Mutating a minibinder against rice protein disulfide isomerase-like 1-5

The target is the thioredoxin domain of protein disulfide isomerase-like 1-5 from Oryza sativa subsp. japonica.

Target sequence: LLEGTLPPYFRSEPVPEEKGPIEKVVGRTFDSSVLESPQNVFLEVHAPWCVDCEAISKNVEKLAKHFNDLGQTNLKFARIDASVNEHPKLQINNYPTLLLYPAQDKSNPIKLSKKSNLKDMAKFVKEKLQ

Starting binder sequence: NEEEEEEGETEEERERRIYEMYMRKQAREMTRHAVPRLKKMKNVKEMKKYKKKFMKELRKHGYPRSIKRLMRLVFKIMIKLKANS

A model of the two together, with the target as the first chain:
């Protein structure tokens, strides 16, 4: 027989206690925080060794502030470190990756361009919320 | 020849194999990320700047020496290829 392989291993960091304008998602909370969330979820997928991730994360922070200032309560911003967190429904290996999970269709996340300026990205996100 | 033919792995052996598997996966992802970026850089000076930033992130996040050594080798090869082109 050819068996003898270990069961799949899905790495996760401990569940964080800290709260902020961008929620830290880990492997164990991906279901509850992203897929099962009643909100639209803007998810940044990053890795610590990704040199260009810092600049993109700063833009995501500005975007989060923008929607928070508008009082948008049906949109959540989140980020996940893919180097230490895995989930069977998150198969991303190019960083950074920006995904929008619509509240009404979590099975079909929309990949956003990381090259769009902040204004165009905000417009795109607002259109998808409607 | 200790007469004990234990099937499978000890817990320590299993933990080591899982760790090594994830370290190999991470090294592949780092290489897949870095190599295309290095190829697009105009000169060795840009590549060395990128290498410095990349290695700084590995040190900051406590990656094992074996991973840092492997990535230094990847950078050395890519820089040598650019210099000879």
């Amino acid at each position: 027989l050819l068996e003898g392989t270990l069961p799949p291993y899905f790495r996760s960091e401990p569940v964080p206690e800290e709260k902020g304008p961008i929620e830290k998602v880990v492997g164990r909370t991906f279901d509850s925080s992203v897929l099962e969330s009643p909100q639209n979820v803007f998810l940044e997928v990053h890795a610590p060794w990704c040199v260009d991730c810092e600049a993109i994360s700063k833009n995501v922070e500005k975007l989060a502030k923008h929607f928070n200032d508008l009082g948008q309560t049906n949109l959540k911003f989140a980020r996940i470190d893919a180097s230490v967190n895995e989930h069977p429904k998150l198969q991303i290996n190019n960083y950074p990756t920006l995904l929008l999970y619509p509240a009404q269709d979590k099975s079909n996340p929309i990949k956003l361009s990381k090259k769009s300026n902040l204004k165009d990205m905000a417009k795109f996100v607002k259109e998808k919320l409607q | 020849n200790e007469e004990e033919e234990e099937e499978g792995e000890t817990e320590e052996e299993r933990e080591r194999r899982i760790y090594e598997m994830y370290m190999r996966k991470q090294a592949r992802e780092m290489t897949r990320h870095a190599v295309p970026r290095l190829k697009k850089m105009k000169n060795v000076k840009e590549m060395k700047k990128y290498k410095k930033k990349f290695m700084k992130e590995l040190r900051k996040h406590g990656y094992p020496r074996s991973i840092k050594r492997l990535m230094r080798l990847v950078f050395k090869i890519m820089i040598k290829l650019k210099a000879n082109s």

Every structure and binding outcome here is a computer prediction, not a measurement.

Round 1 tries E9R/R32H. The binder's Glu9 has no steady target contact, while Arg32 rests against the target's Asn93. Does this variant outperform the starting design at binding?

Prediction: No, they perform alike. Arg9 stays free and His32 only grazes Asn93, suggesting that contact matters little.

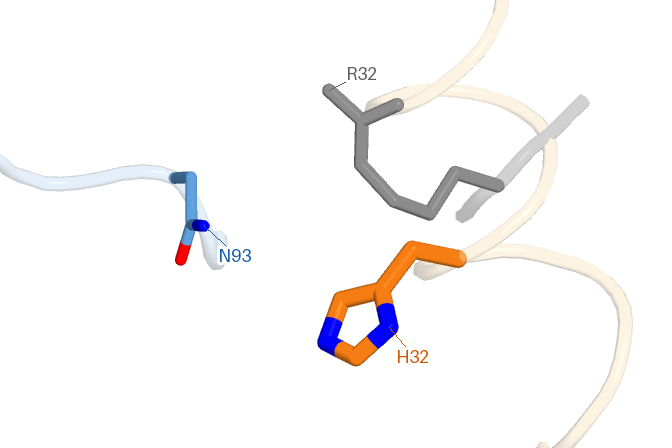
R32H beside target Asn93, with the old side chain gray, the new one orange and target residues blue. In every panel, a dashed line is a polar contact in that particular model; the text counts only contacts that most of the models share.

Round 2 tries R37A/E57Y. The binder's Arg37 forms a salt bridge with target Asp52 and hydrogen-bonds to target Tyr95's backbone. On the second helix, Glu57 touches target Trp49. True or false: these mutations strengthen binding?

Prediction: False; binding gets much weaker, with no reliable bound arrangement. Alanine cannot replace arginine's bonds and tyrosine may crowd Trp49, so either could be responsible.

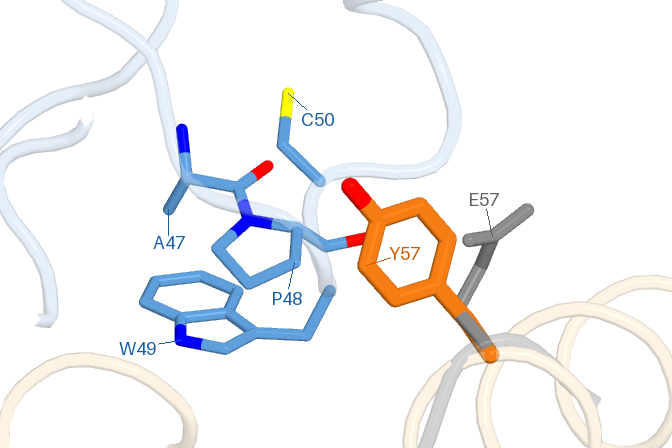
E57Y overlaid on the earlier pose, near target Trp49 and Cys50.

Round 3 tries K39R/E57K. The binder's Lys39 has no lasting contact, and Glu57 lies against target Trp49. Would swapping these be an upgrade for binding?

Prediction: Yes, a large upgrade, making this the best design so far. Lys57 lines the target's Trp49, Cys50 and Val51 and forms a salt bridge with its Glu54. Binder Tyr22 also gains a hydrogen bond to target Val84's backbone. Arg39 stays free, so the likelier cause is lysine, whose greasy stem and positive tip suit a hydrophobic patch beside an acid.

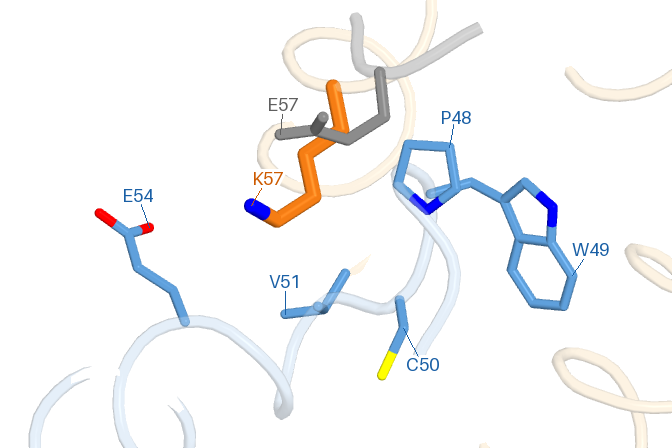
E57K with target Trp49, Cys50, Val51 and Glu54.

Round 4 adds R16Q/Q26E/H33Q on the binder's first helix. Arg16 has no steady partner, Gln26 touches target Ser83, and His33 meets target Trp49 and Cys50. Does binding get worse or better?

Prediction: Better, most likely, and this becomes the best design so far. Glu26 keeps Ser83 and adds packing and a hydrogen bond with Trp49. Gln33 sits against target Trp49 and Tyr95, hydrogen-bonding to the latter's backbone, while Gln16 stays free. The new bonds plausibly outweigh binder Tyr22's lost contacts with target Ser83 and Val84.

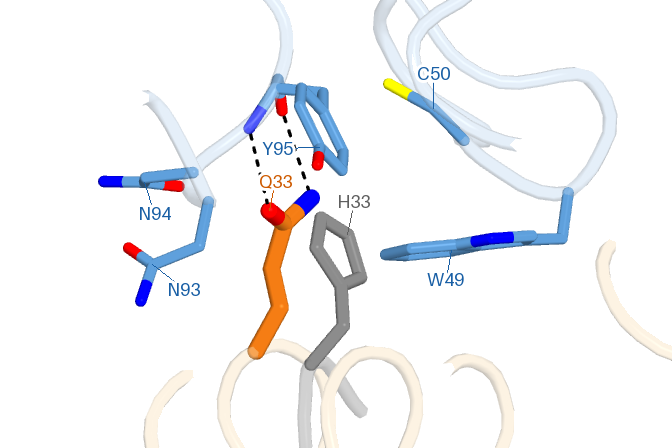
H33Q with target Trp49, Cys50 and Tyr95.

Round 5 tries M21E/E29I/R69A. Of these binder residues, only Glu29 holds the target, through a hydrogen bond to Tyr95. What consequence does this have for binding?

Prediction: Binding becomes weaker. Ile29 trades that bond for packing on target Trp49 and Tyr95, and binder Glu26 loses its packing on Trp49. Glu21 and Ala69 make no steady contact, and this round alone cannot assign blame.

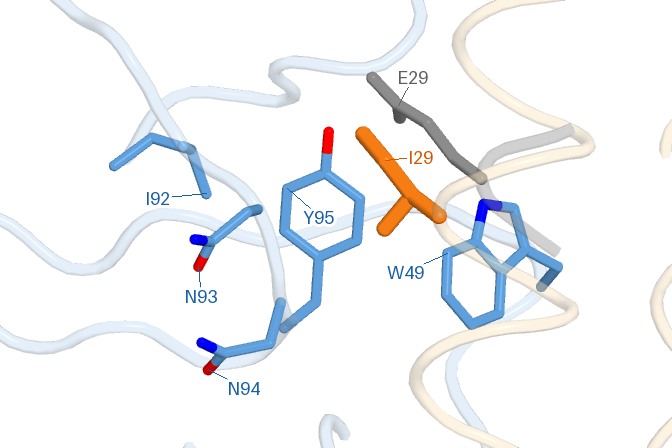
E29I with target Trp49 and Tyr95.

Round 6 tries E29I/M78E, again replacing the binder's hydrogen-bond partner for target Tyr95, along with the noncontacting Met78. Does this variant outperform the best design so far?

Prediction: No, they bind about equally. Ile29 nestles against target Trp49, Asn93 and Tyr95, binder Ile18 picks up target Tyr9, and Glu78 stays free. Packing may compensate for the bond, which casts suspicion on M21E or R69A in round 5.

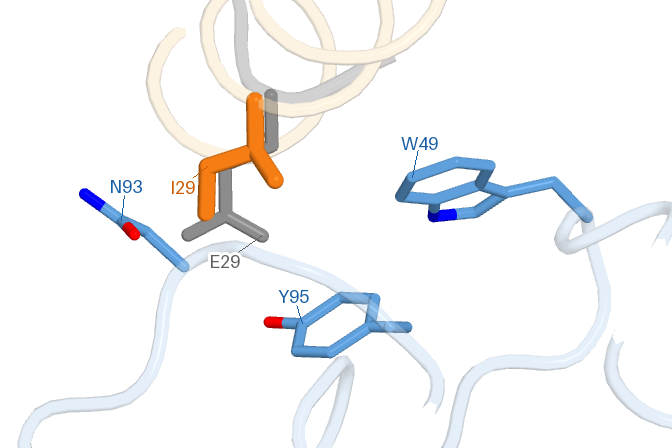
E29I among target Trp49, Asn93 and Tyr95.

Round 7 tries E3D/R32E/H61R. The binder's Glu3 is free, Arg32 brushes target Asn93, and His61 leans on target Pro48. True or false: this strengthens binding?

Prediction: False; binding gets weaker. Arg61 still meets Pro48, while Asp3 and Glu32 hold nothing. These small contact changes do not explain the drop.

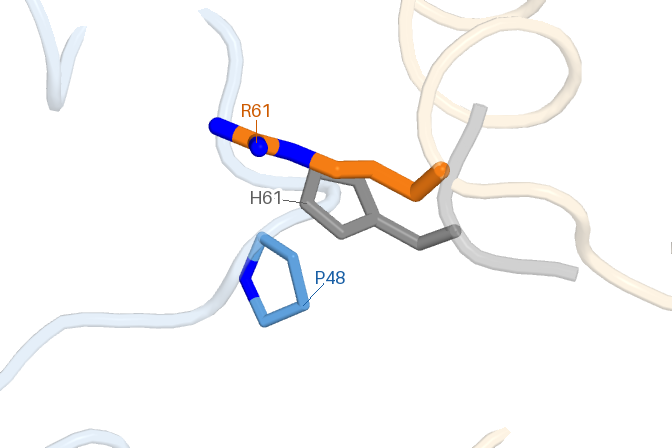
H61R beside target Pro48.

Round 8 tries E29I/S85Q. The binder's Glu29 bonds to target Tyr95, and its terminal Ser85 has no steady partner. Would this be an upgrade for binding?

Prediction: No, more of a wash. Ile29 and binder Tyr63 both pack against target Trp49, Ile29 also meets Tyr95, and Gln85 stays free. The exchange again looks even.

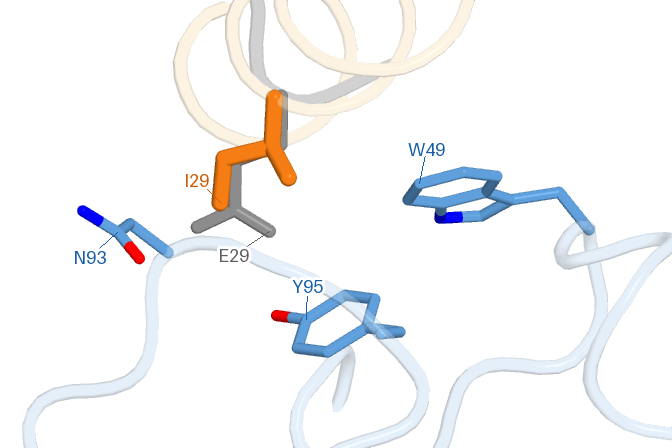
E29I near target Trp49, Asn93 and Tyr95.

Round 9 tries E11K/Y22L/R37Q. The binder's Glu11 skims target Thr5, Tyr22 rests on target Arg11, and Arg37 bonds to target Asp52 and Tyr95. Does binding get worse or better?

Prediction: Worse, most likely. Lys11 and Leu22 have no steady contacts, and Gln37 hardly reaches Asp52. The missing salt bridge is a plausible cause, though losing the tyrosine ring could contribute.

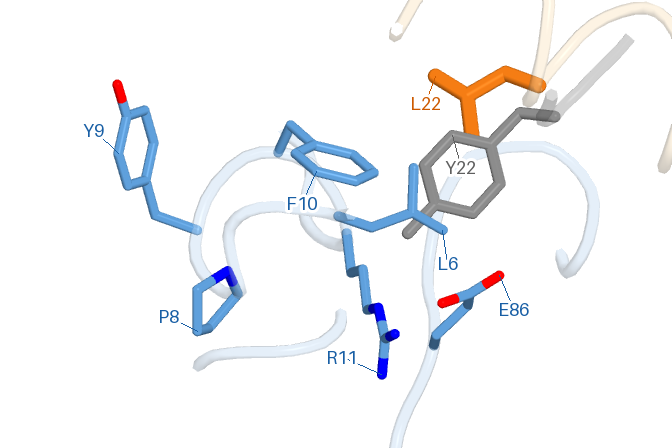
Y22L near target Tyr9, Arg11 and Glu86.

Round 10 tries E29I/G62K, changing the binder's link to target Tyr95 and a noncontacting loop glycine. What does this do to binding?

Prediction: Essentially nothing, although the binder shifts position. Ile29 meets target Trp49, Asn93 and Tyr95, binder Tyr63 reaches Trp49, and Lys62 stays free. Binder Glu26 now hydrogen-bonds to Tyr95, perhaps standing in for Glu29.

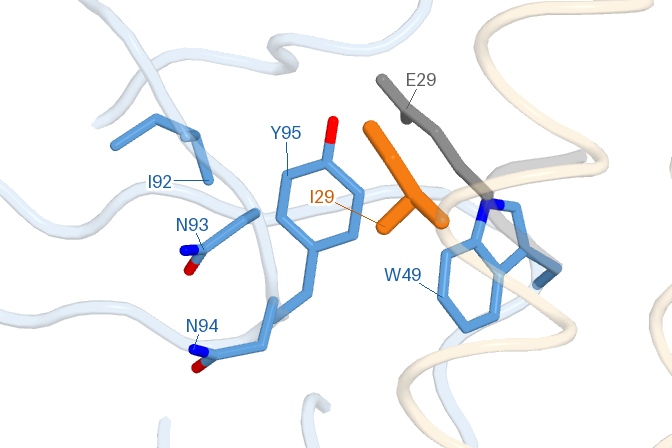
E29I alongside target Trp49, Asn93 and Tyr95.

Round 11 tries Y22W/E26N. The binder's Tyr22 lies on target Arg11, while Glu26 hydrogen-bonds to target Trp49 and packs against both it and Ser83. Does this variant outperform the best design so far?

Prediction: No, it underperforms at binding. Trp22 spreads across target Arg11, Val84 and Glu86, and Asn26 hydrogen-bonds to Trp49 and Ser83's backbone. However, the shorter asparagine loses glutamate's packing, and binder Lys57 leaves target Cys50. Snugness around Trp49 may matter more than added contacts elsewhere.

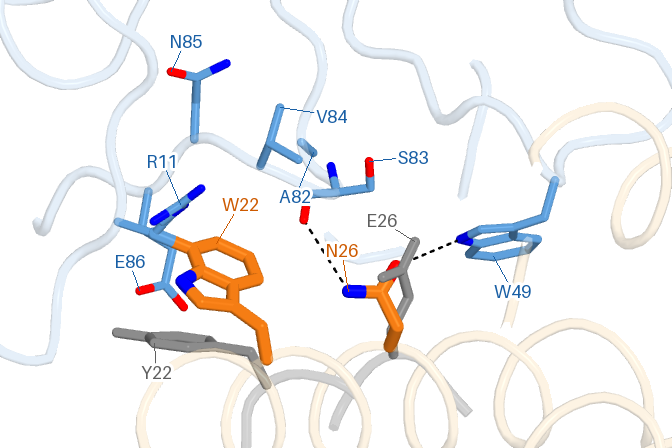
Y22W/E26N with target Arg11, Trp49, Ser83, Val84 and Glu86.

Round 12 tries E29Y/R37Q/K57Y. The binder's Glu29 bonds to target Tyr95, while Arg37 and Lys57 form salt bridges with target Asp52 and Glu54. True or false: this strengthens binding?

Prediction: False; binding gets far weaker, and no convincing complex emerges. Removing both positive charges while adding two bulky rings probably spoils both charge pairing and fit.

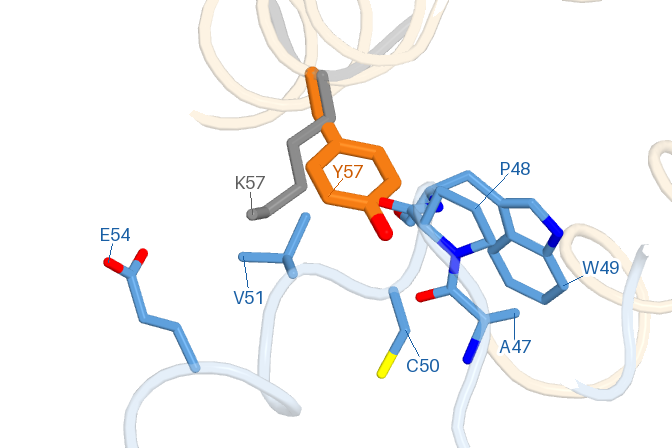
K57Y overlaid on the earlier pose, near target Trp49, Val51 and Glu54.

Round 13 tries E6R/Y22F/F54L. The binder's Glu6 is free, Tyr22 touches target Arg11, and Phe54 covers target Trp49 and Val51. Would this be an upgrade for binding?

Prediction: No, a downgrade. Arg6 stays free, Phe22 keeps Arg11, and binder Glu3 gains target Tyr9. But Leu54 reaches only Val51, and binder Glu26 loses its hydrogen bond to Trp49. A looser hold on that tryptophan is the likely cost.

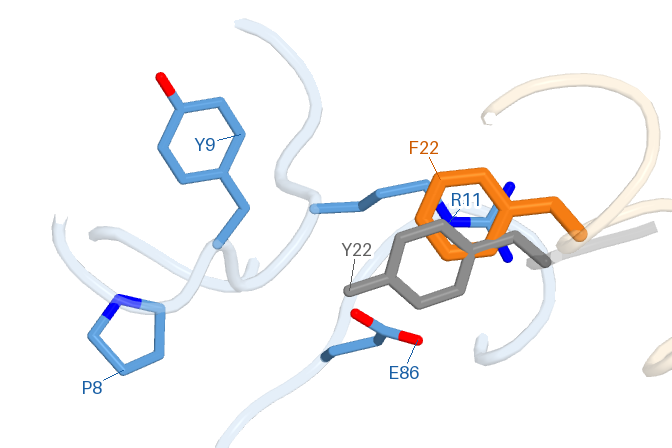
Y22F near target Tyr9, Arg11 and Glu86.

Round 14 tries E3M/K57F. The binder's Glu3 has no steady partner, whereas Lys57 spans target Trp49, Cys50, Val51 and Glu54. Does binding get worse or better?

Prediction: Much worse, most likely, with no dependable placement on the target. Phenylalanine cannot form the salt bridge and may be too wide. Aromatic residues here have repeatedly accompanied large predicted losses, though always alongside other mutations.

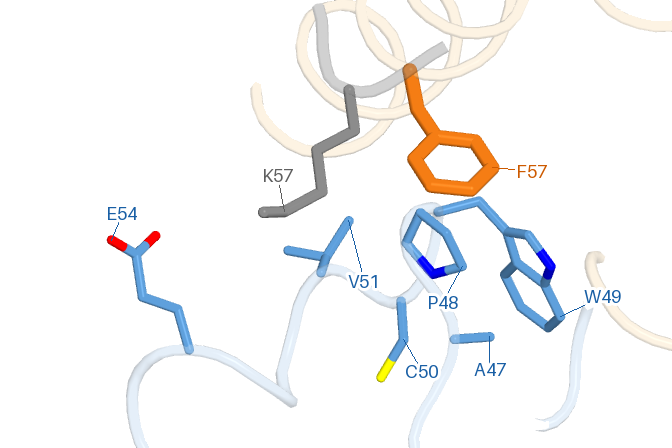
K57F overlaid on the earlier pose, near target Trp49, Cys50, Val51 and Glu54.

Round 15 tries R14T/E29I/K52R. The binder's Arg14 grazes target Leu6 and Pro7, Glu29 bonds to target Tyr95, and Lys52 is free. What consequence does this have for binding?

Prediction: Binding is about unchanged. Ile29 again lies against target Trp49 and Tyr95, while Thr14 and Arg52 hold nothing. Arg14's light touch appears dispensable.

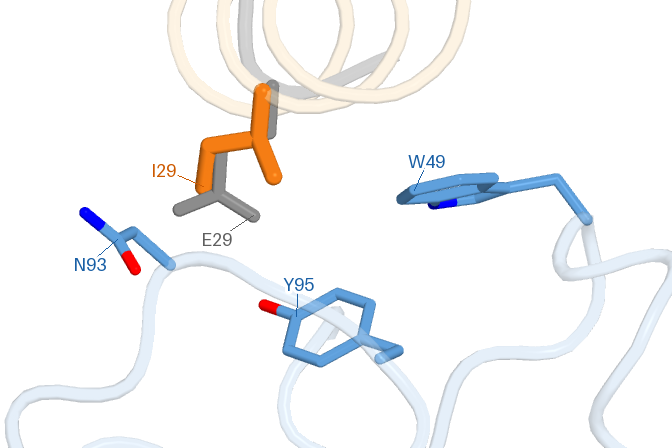
E29I next to target Trp49 and Tyr95.

Round 16 tries E11V/L58F. The binder's Glu11 and Leu58 only brush the target, at Thr5 and Trp49 respectively. Does this variant outperform the best design so far?

Prediction: No, it binds far worse and finds no trustworthy pose. Such faint contacts do not explain this. Phe58 might crowd Trp49, or valine might unsettle the first helix.

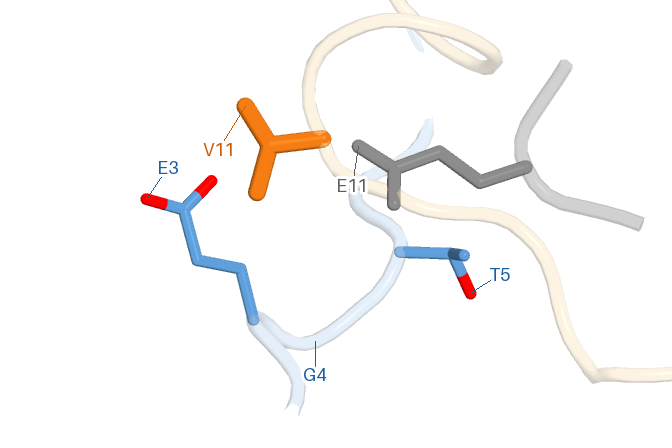
E11V overlaid on the earlier pose, near target Glu3, Gly4 and Thr5.

Round 17 tries E6I/E26M/E29A. The binder's Glu6 is free, while Glu26 and Glu29 hydrogen-bond to target Trp49 and Tyr95 respectively. True or false: this strengthens binding?

Prediction: False; binding gets much weaker and the binder shifts. Ile6 stays free, and Met26 and Ala29 merely rest on Trp49. Since position 29 can give up its bond, losing Glu26's, or both together, is the likelier problem.

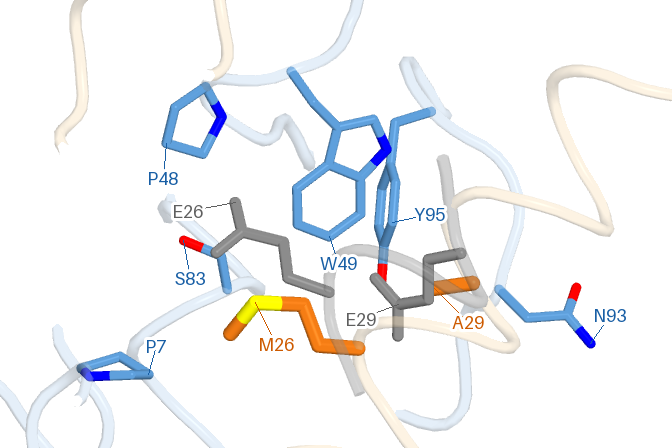
E26M/E29A with target Trp49, Ser83 and Tyr95.

Round 18 tries M30F/H61T. The binder's Met30 presses on target Trp49, and His61 on target Pro48. Would this be an upgrade for binding?

Prediction: No, a large downgrade, leaving no credible bound structure. A rigid ring may not fit where flexible methionine does, and threonine may fall short of Pro48.

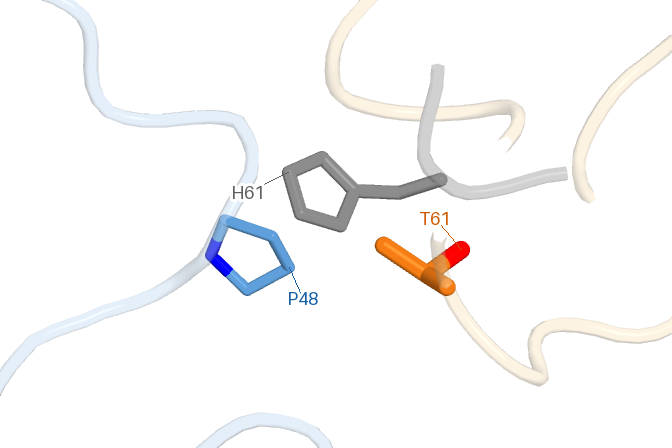
H61T overlaid on the earlier pose, beside target Pro48.

The best design overall comes from round 4 and carries R16Q/Q26E/H33Q/K39R/E57K. It has a confidently modelled interface and is predicted to bind far better than the start.

Final binder sequence: NEEEEEEGETEEEREQRIYEMYMRKEAREMTRQAVPRLRKMKNVKEMKKYKKKFMKKLRKHGYPRSIKRLMRLVFKIMIKLKANS

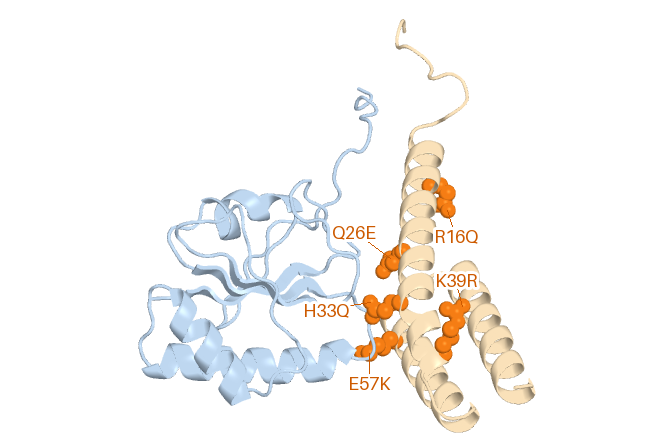
The whole final complex, with the target pale blue, the binder pale orange and mutated side chains as orange spheres.

The predictions favor a binder that encloses the target's Trp49 and pairs positive charges with the nearby acids. On the binder's first helix, that means flexible Met30 against Trp49, with Glu26 and Gln33 hydrogen-bonding to Trp49 and Tyr95's backbone. Arg37 pairs with target Asp52, despite the like charge of target Lys114 nearby. Position 29 accepts glutamate or isoleucine, while Tyr22 and Lys25 meet the target's Arg11 and Glu86.

On the second helix, the predictions favor a slender, positive Lys57 reaching target Glu54, and aromatic Phe54 over target Trp49 and Val51. Binder Tyr50 and Lys53 also cover Val51, and His61 rests on target Pro48.

Mutations are tested in groups, so individual roles remain inferences. Still, the predictions argue against new aromatic rings at binder positions 30, 57 and 58, against removing Arg37's charge, and against making position 26 shorter or nonpolar.